# A minibinder against UPF0235 protein E3J72_14100

## The starting design and how it sits

The target is UPF0235 protein E3J72_14100 from a Planctomycetota bacterium, possibly just one domain of it.

Target sequence: MLEIRDSGRGIIIPVRATPGARRNAVLGLHGGRLKISVCAAPEGGKANKAVAGVLAKALRVRRSQVKLVTGETNRNKTFRVTGLTRDEIEARLNSL

Starting binder, 69 residues: SLSIPQMWELLEESYLELKQDPSDSPARIAAFTAFDRVREKYERGEATREELEELGDAQDARYDELEAQ

This is the structural model for those sequences.
Amino acid sequence: MLEIRDSGRGIIIPVRATPGARRNAVLGLHGGRLKISVCAAPEGGKANKAVAGVLAKALRVRRSQVKLVTGETNRNKTFRVTGLTRDEIEARLNSL
Amino acid sequence: SLSIPQMWELLEESYLELKQDPSDSPARIAAFTAFDRVREKYERGEATREELEELGDAQDARYDELEAQ
Repeated sequence: MLEIRDSGRGIIIPVRATPGARRNAVLGLHGGRLKISVCAAPEGGKANKAVAGVLAKALRVRRSQVKLVTGETNRNKTFRVTGLTRDEIEARLNSL
Repeated sequence: SLSIPQMWELLEESYLELKQDPSDSPARIAAFTAFDRVREKYERGEATREELEELGDAQDARYDELEAQ
């Protein structure tokens, strides 16, 4: 079960990132987190940008609606998504 | 749905983020030109939802370019 929260400023989505992968993809749920792989290397914030991009596309929102909140240097990250409800996020992720 | 001030705040945050990558391209120029134009209208209270969405599209094109690398 994905452990999402309402922060008042948007919905917080916990992510487990896998940088340096062979493809950019949503891989499913793992331990209450959305697992996302990206080709980008972990250094210099490139992986963080790529993960945000994969999440935005999966949710069909603008890239500006997705922001890294915690875990800048940790594979366990949280992203804020603004402009969707909790139910809309769950529905869009379940339809993948 | 997002209000115009909420959309603007997000677009401004994205502008600052995109500015950190100096690699030039037509998409970068287009996104920054669009931002400057919409900012002037927003400061006069004249920016429309459509204009903010068009700015978002321009920023998305630049993000796509950077994230495809």

All structures and binding effects described here are computational predictions, not measurements.

The binder meets the target with helices 1 and 3 and its N-terminal loop. On helix 1, Glu9, Glu13 and Glu17 form salt bridges with target Arg9, Arg80 and Arg63, respectively. Binder Leu10 rests against target Ser64, Gln65 and Thr82, with binder Ser14 also touching Ser64. In the loop, Leu2 lies against target Gln65 and Gly83.

On helix 3, Glu53, Asp57 and Asp60 gather around target Arg62. Further along, binder Tyr63 and Glu67 meet target Arg63, and binder Asp64 pairs with target Lys57.

Each step edits the parent, meaning the best design up to that point, and is compared with it.

## Where the helices meet the target

Step 1. For S14I, the computed result is much weaker binding. The parent's Ser14, on helix 1, sits against target Ser64, whereas the isoleucine variant cannot be placed reliably on the target. A branched, nonpolar side chain may be too bulky for this polar spot.

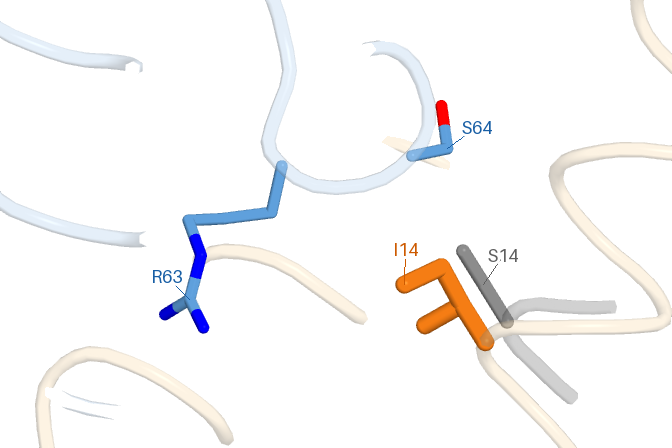
S14I near target Arg63 and Ser64, with the old side chain gray, the new one orange and target residues blue. Here and below, any dashes link polar atoms that lie close in one sampled model; the discussion ignores those that don't recur across predictions.

Step 2. E17D with G56A yields a binder predicted to grip the target more firmly than the parent. On helix 1, the shorter Asp17 changes salt-bridge partner from target Arg63 to Lys49. On helix 3, Gly56 only grazes target Arg62, while Ala56 settles against it; alanine also generally stabilizes helices better than glycine. Binder Glu13 gains a salt bridge to target Arg9, and binder Glu53 loses a backbone hydrogen bond with target Arg62. This step alone cannot divide the credit, and both edits go into the new parent.

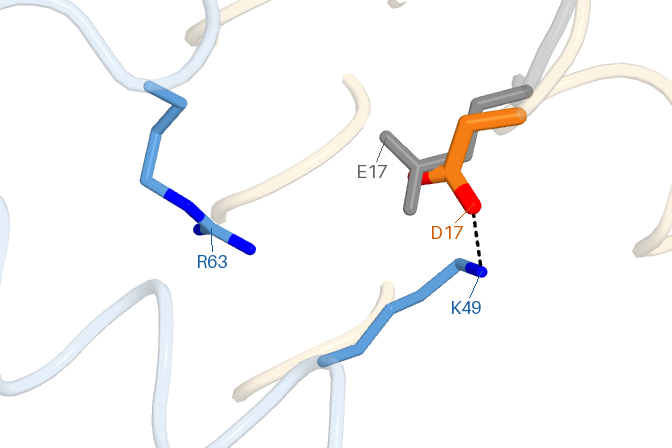
E17D with target Lys49 and Arg63.

Step 3. Binding is evaluated for L10Y, which is predicted to hurt it badly. Tyr10 keeps leucine's contacts with target Ser64 and Gln65 and adds a backbone hydrogen bond with Lys67, but loses Thr82. Binder Ser14, Asp60 and Tyr63 pick up contacts, while Leu2 loses target Gln65 and Asp17 loses target Lys49. The large ring may shift how helix 1 sits. The parent keeps Leu10.

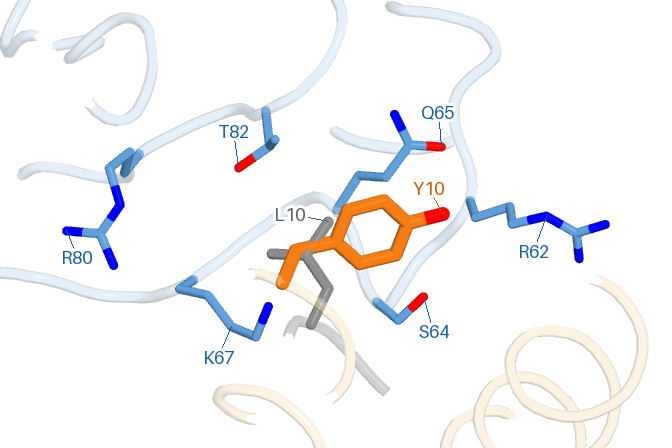
L10Y among target Ser64, Gln65, Lys67, Arg80 and Thr82.

## Around the target's arginines

Step 4. Set against the parent, the D60Q variant is a far weaker binder in the prediction. Asp60, on helix 3, makes a salt bridge with target Arg62 and a hydrogen bond to the backbone of target Arg63. Neutral glutamine keeps only the hydrogen bond, so the missing charge is a likely cause. Binder Leu10 also loses target Ser64, and Leu2 trades target Gln65 for Thr82.

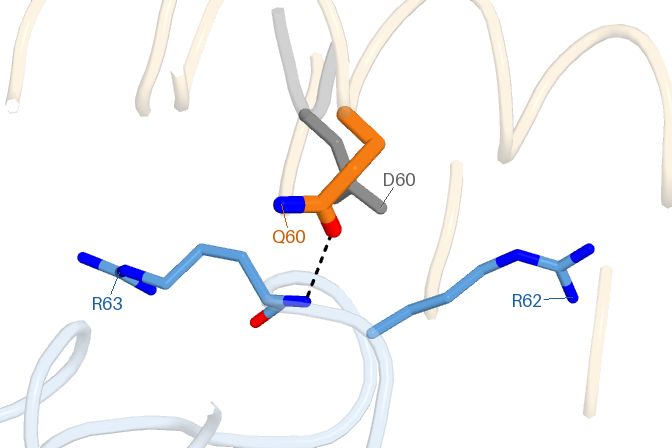
D60Q beside target Arg62 and Arg63.

Step 5. With D17E, the binder is expected to hold the target about as strongly as the parent. Position 17 returns from target Lys49 to Arg63, exchanging one salt bridge for another. This variant is the starting design plus G56A alone, which suggests that Ala56 supplies most of the gain in step 2. Asp17 stays.

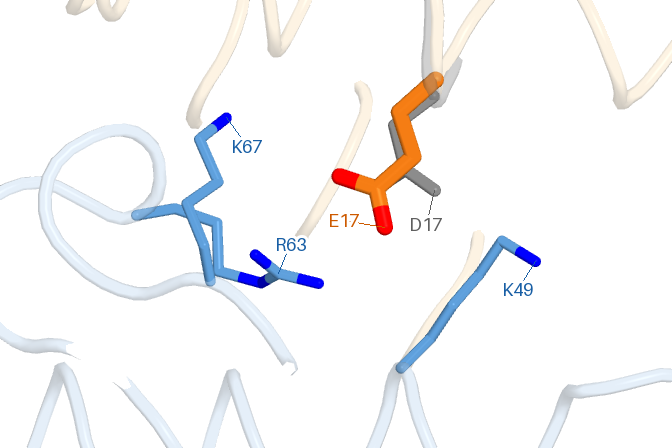
D17E with target Lys49, Arg63 and Lys67.

Step 6. L10A and E67R are evaluated together, and the computed call on binding is strongly unfavorable. No dependable pose emerges. Alanine offers less surface to target Ser64, Gln65 and Thr82 than Leu10 does, and arginine puts a positive charge where binder Glu67 pairs with target Arg63. Either edit could be responsible.

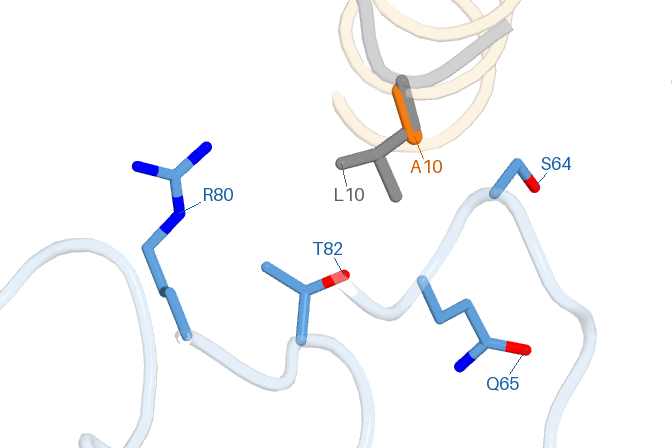
L10A near target Ser64, Gln65, Arg80 and Thr82.

Step 7. The calculation for D60E gives weaker binding. Glu60 preserves the salt bridge to target Arg62 but loses the hydrogen bond to the target Arg63 backbone, and binder Ser14 comes away from target Ser64. Together with step 4, this suggests that the position needs both aspartate's charge and its short reach.

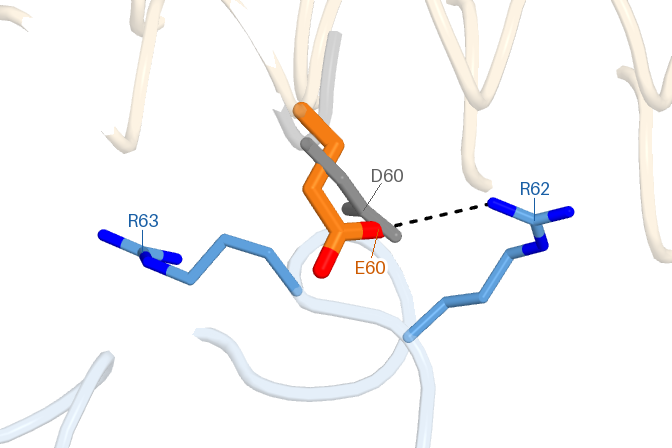
D60E beside target Arg62 and Arg63.

Step 8. D57F yields a binder whose modelled grip is about as firm as the parent's. Asp57, on helix 3, forms a salt bridge with target Arg62. Phe57 lies against that arginine instead, and binder Asp60 also nestles against it. Aromatic rings pair well with arginine, which may offset the lost charge. With no clear gain, Asp57 stays.

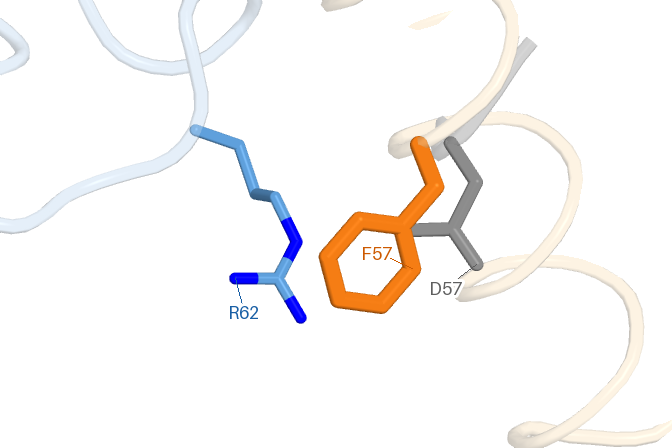
D57F next to target Arg62.

Step 9. Evaluated as a pair, E13K and D57S are predicted to hurt binding severely. The variant's position on the target is uncertain. In the parent, Glu13 bridges to target Arg9 and Arg80 and touches Lys67, so lysine would face like charges. Ser57 also cannot form aspartate's salt bridge with target Arg62. Charge reversal is a plausible cause, but neither edit is tested alone.

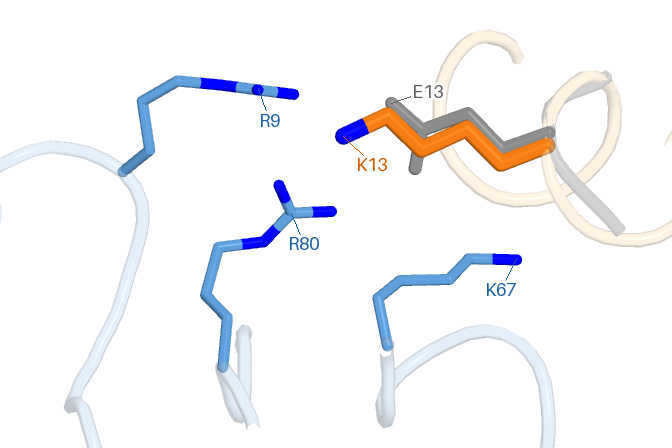
E13K near target Arg9, Lys67 and Arg80, with the variant laid onto the parent's pose.

## The N-terminal loop and helix 1

Step 10. The L2E variant is modelled as a much weaker binder than the parent. Leu2 covers target Gln65 and Gly83, while Glu2 keeps only Gly83. Binder Leu10 also loses target Gln65, and binder Glu9 and Glu13 lose their salt bridges to target Arg9. The nonpolar leucine may help seat this whole end of the binder.

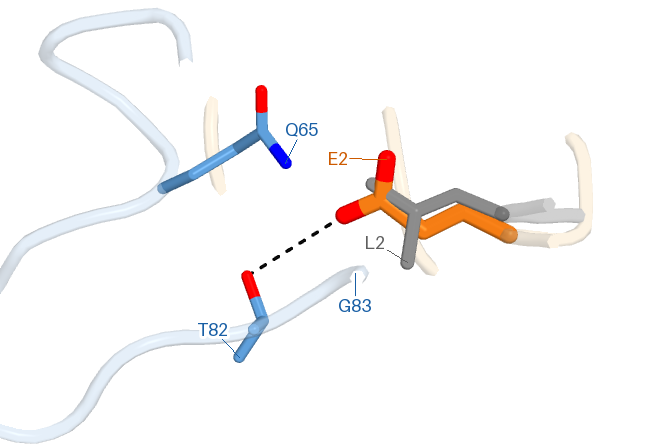
L2E with target Gln65, Thr82 and Gly83.

Step 11. Edited by E13W and S14W, the binder is expected to hold the target far less strongly. It finds no convincing placement. Tryptophan cannot make Glu13's salt bridges to target Arg9 and Arg80, and it is much larger than Ser14, which in the parent touches target Ser64 and hydrogen-bonds with Lys67. Lost charge and crowding may both contribute.

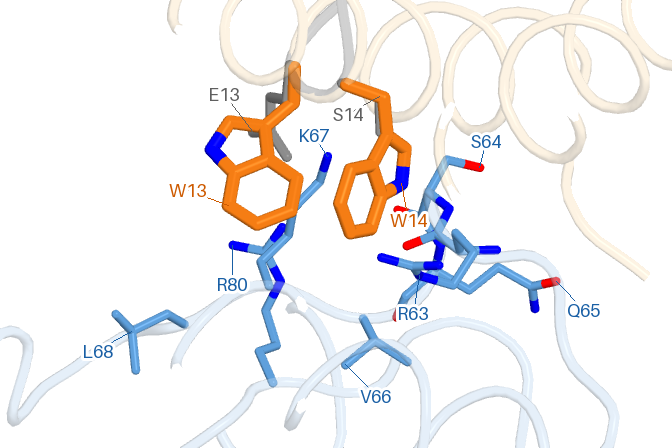
E13W and S14W near target Arg63 through Leu68 and Arg80, with the variant laid onto the parent's pose.

Step 12. For E9R, the predicted effect on binding is roughly neutral. Binder Glu9 forms a salt bridge with the target's Arg9, and the edit replaces that attraction with neighboring positive charges. The contacts do not explain why this costs so little. The parent keeps Glu9.

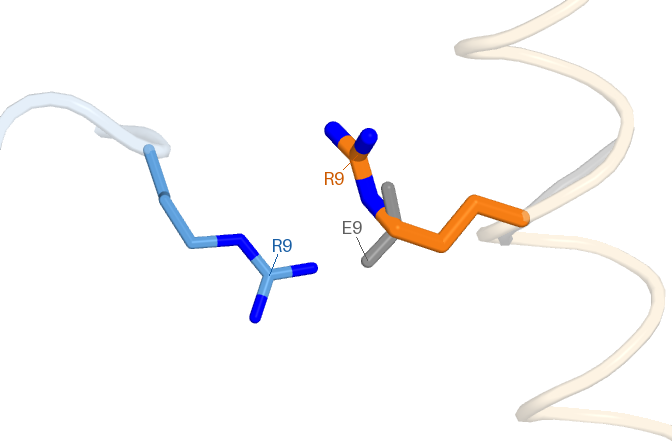
E9R beside the target's Arg9.

## Along helix 3

Step 13. Binding computed for E67F is much weaker. Near the binder's C-terminus, Phe67 gives up glutamate's salt bridge to target Arg63 and leans on target Asn24, Ala50 and Val54. That new contact apparently cannot replace the charge pair, in contrast to the exchange at binder position 57.

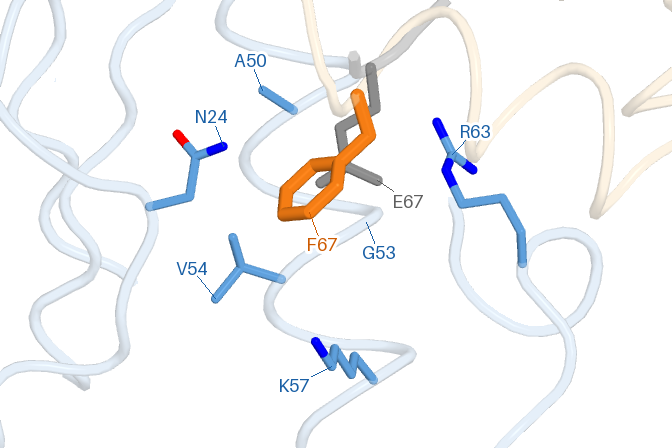
E67F among target Asn24, Ala50, Val54 and Arg63.

Step 14. E53P with E67K yields a binder predicted to grip far less firmly than the parent. The complex cannot be modelled with confidence. Binder Glu53 only skims target Arg62, but proline could distort helix 3. Lys67 reverses the charge that faces target Arg63. The two effects cannot be separated.

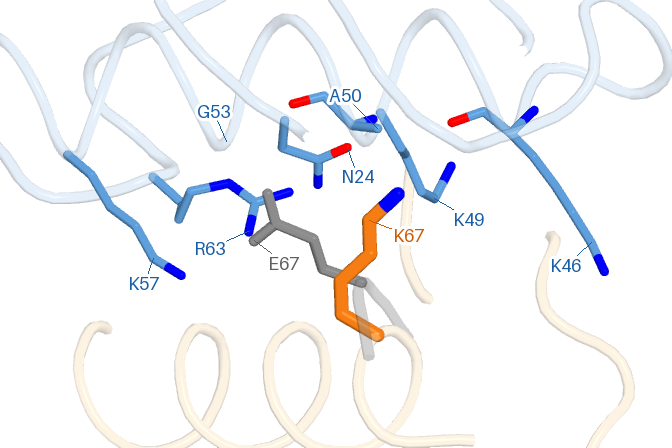
E67K near target Lys49, Lys57 and Arg63, with the variant laid onto the parent's pose.

Step 15. Binding is evaluated for D60N with Y63F, and the pair is predicted to do it great harm. No trustworthy arrangement results. Asn60 keeps aspartate's size but lacks the charge that pairs with target Arg62. Phe63 removes the hydroxyl from binder Tyr63, which rests against target Arg63. The result fits a need for Asp60, although Y63F may share the responsibility.

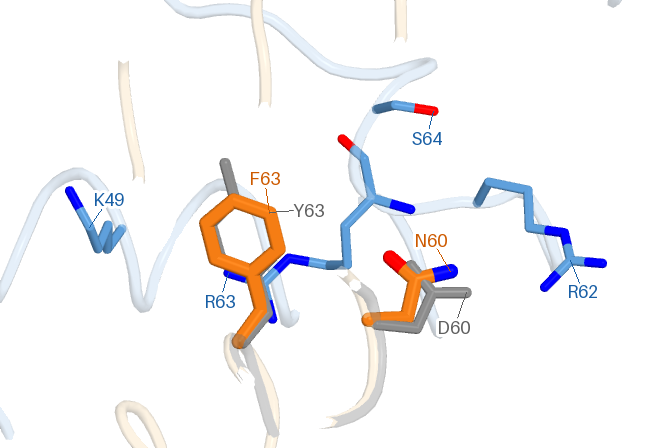
D60N and Y63F near target Lys49, Arg62, Arg63 and Ser64, with the variant laid onto the parent's pose.

Step 16. The variant with E53D and E67D is a weaker predicted binder than the parent. Asp53 turns a glancing contact with target Arg62 into a salt bridge. Asp67 loses its link to target Arg63 and only brushes Lys49, Ala50 and Gly53. Position 67 may need glutamate's length as well as its charge, though that edit is not isolated.

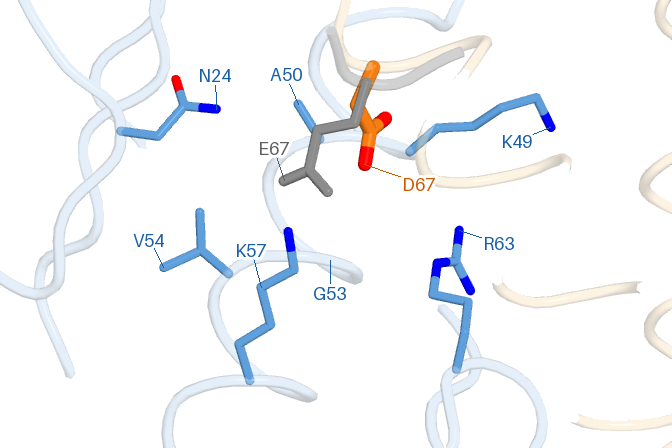
E67D near target Lys49, Ala50, Gly53 and Arg63.

## The polar face of helix 1

Step 17. With D17I, the binder is expected to attach much less strongly. Asp17 pairs with target Lys49, whereas Ile17 makes no consistent contact with the target. Since aspartate and glutamate perform alike here, the position seems to need an acid that can reach either target Lys49 or Arg63.

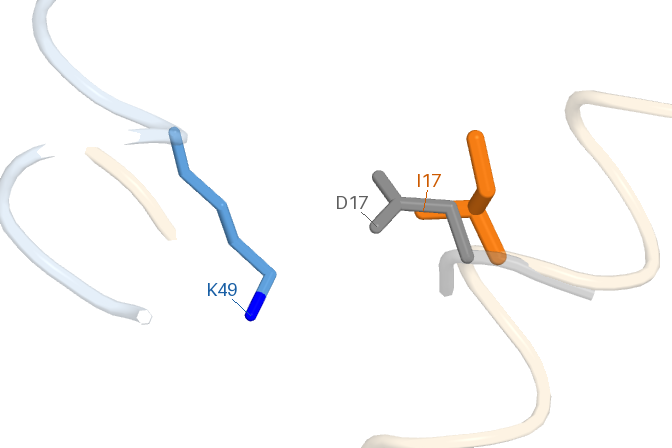
D17I near target Lys49.

Step 18. L10D is evaluated, and the computed call on binding is favorable. Asp10 gives up leucine's contact with target Gln65 but stays against Ser64 and Thr82. It adds salt bridges to target Arg9 and Arg80, a hydrogen bond to Thr82 and a backbone hydrogen bond with Lys67. Binder Leu2 now reaches target Thr82, and binder Glu9 lies against target Arg9.

Tyr10 also makes a backbone bond with target Lys67, so the gain more likely comes from a compact acid satisfying the nearby arginines and threonine. This variant becomes the parent.

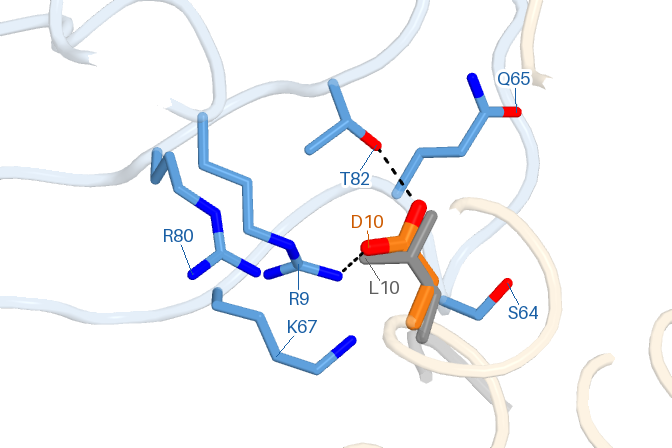
L10D among target Arg9, Ser64, Lys67, Arg80 and Thr82.

## What this target wants from a binder

The best design overall carries L10D, E17D and G56A. It is predicted to bind far better than the starting design, with a confidently modelled interface.

Final sequence: SLSIPQMWEDLEESYLDLKQDPSDSPARIAAFTAFDRVREKYERGEATREELEELADAQDARYDELEAQ

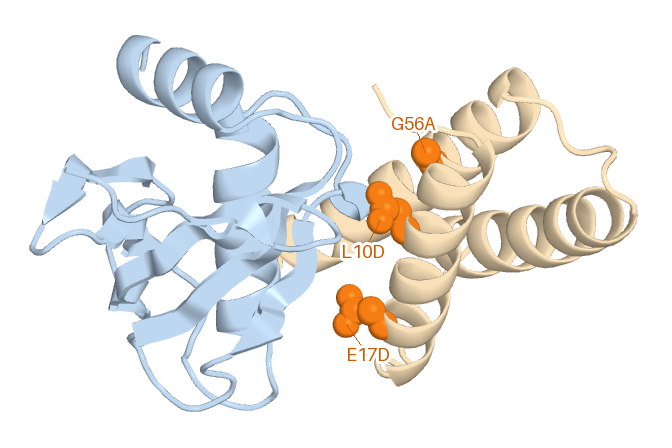
The final complex, with the target pale blue, the binder pale orange and side chains that differ from the start as orange spheres.

The predictions favor an acidic binder face fitted to the target's arginines and lysines. On helix 1, they favor aspartate at position 10 facing target Arg9 and Arg80, a small polar residue at 14, and either acid at 17. Glu13 shares the same arginines and looks worth keeping, though it is only changed alongside other edits.

On helix 3, they favor aspartate at 60, where it engages both target Arg62 and the Arg63 backbone, and glutamate at 67 to reach the Arg63 side chain. Nonpolar contact also appears useful, with binder Ala56 against target Arg62 and binder Leu2 over target Gln65, Thr82 and Gly83.

Not every salt bridge is needed in these models, since binder position 9 tolerates arginine and position 57 tolerates phenylalanine. The predictions argue against bulk at binder positions 10 and 14, an acid at 2, a longer side chain at 60, and removing the negative charge at 17, 60 or 67.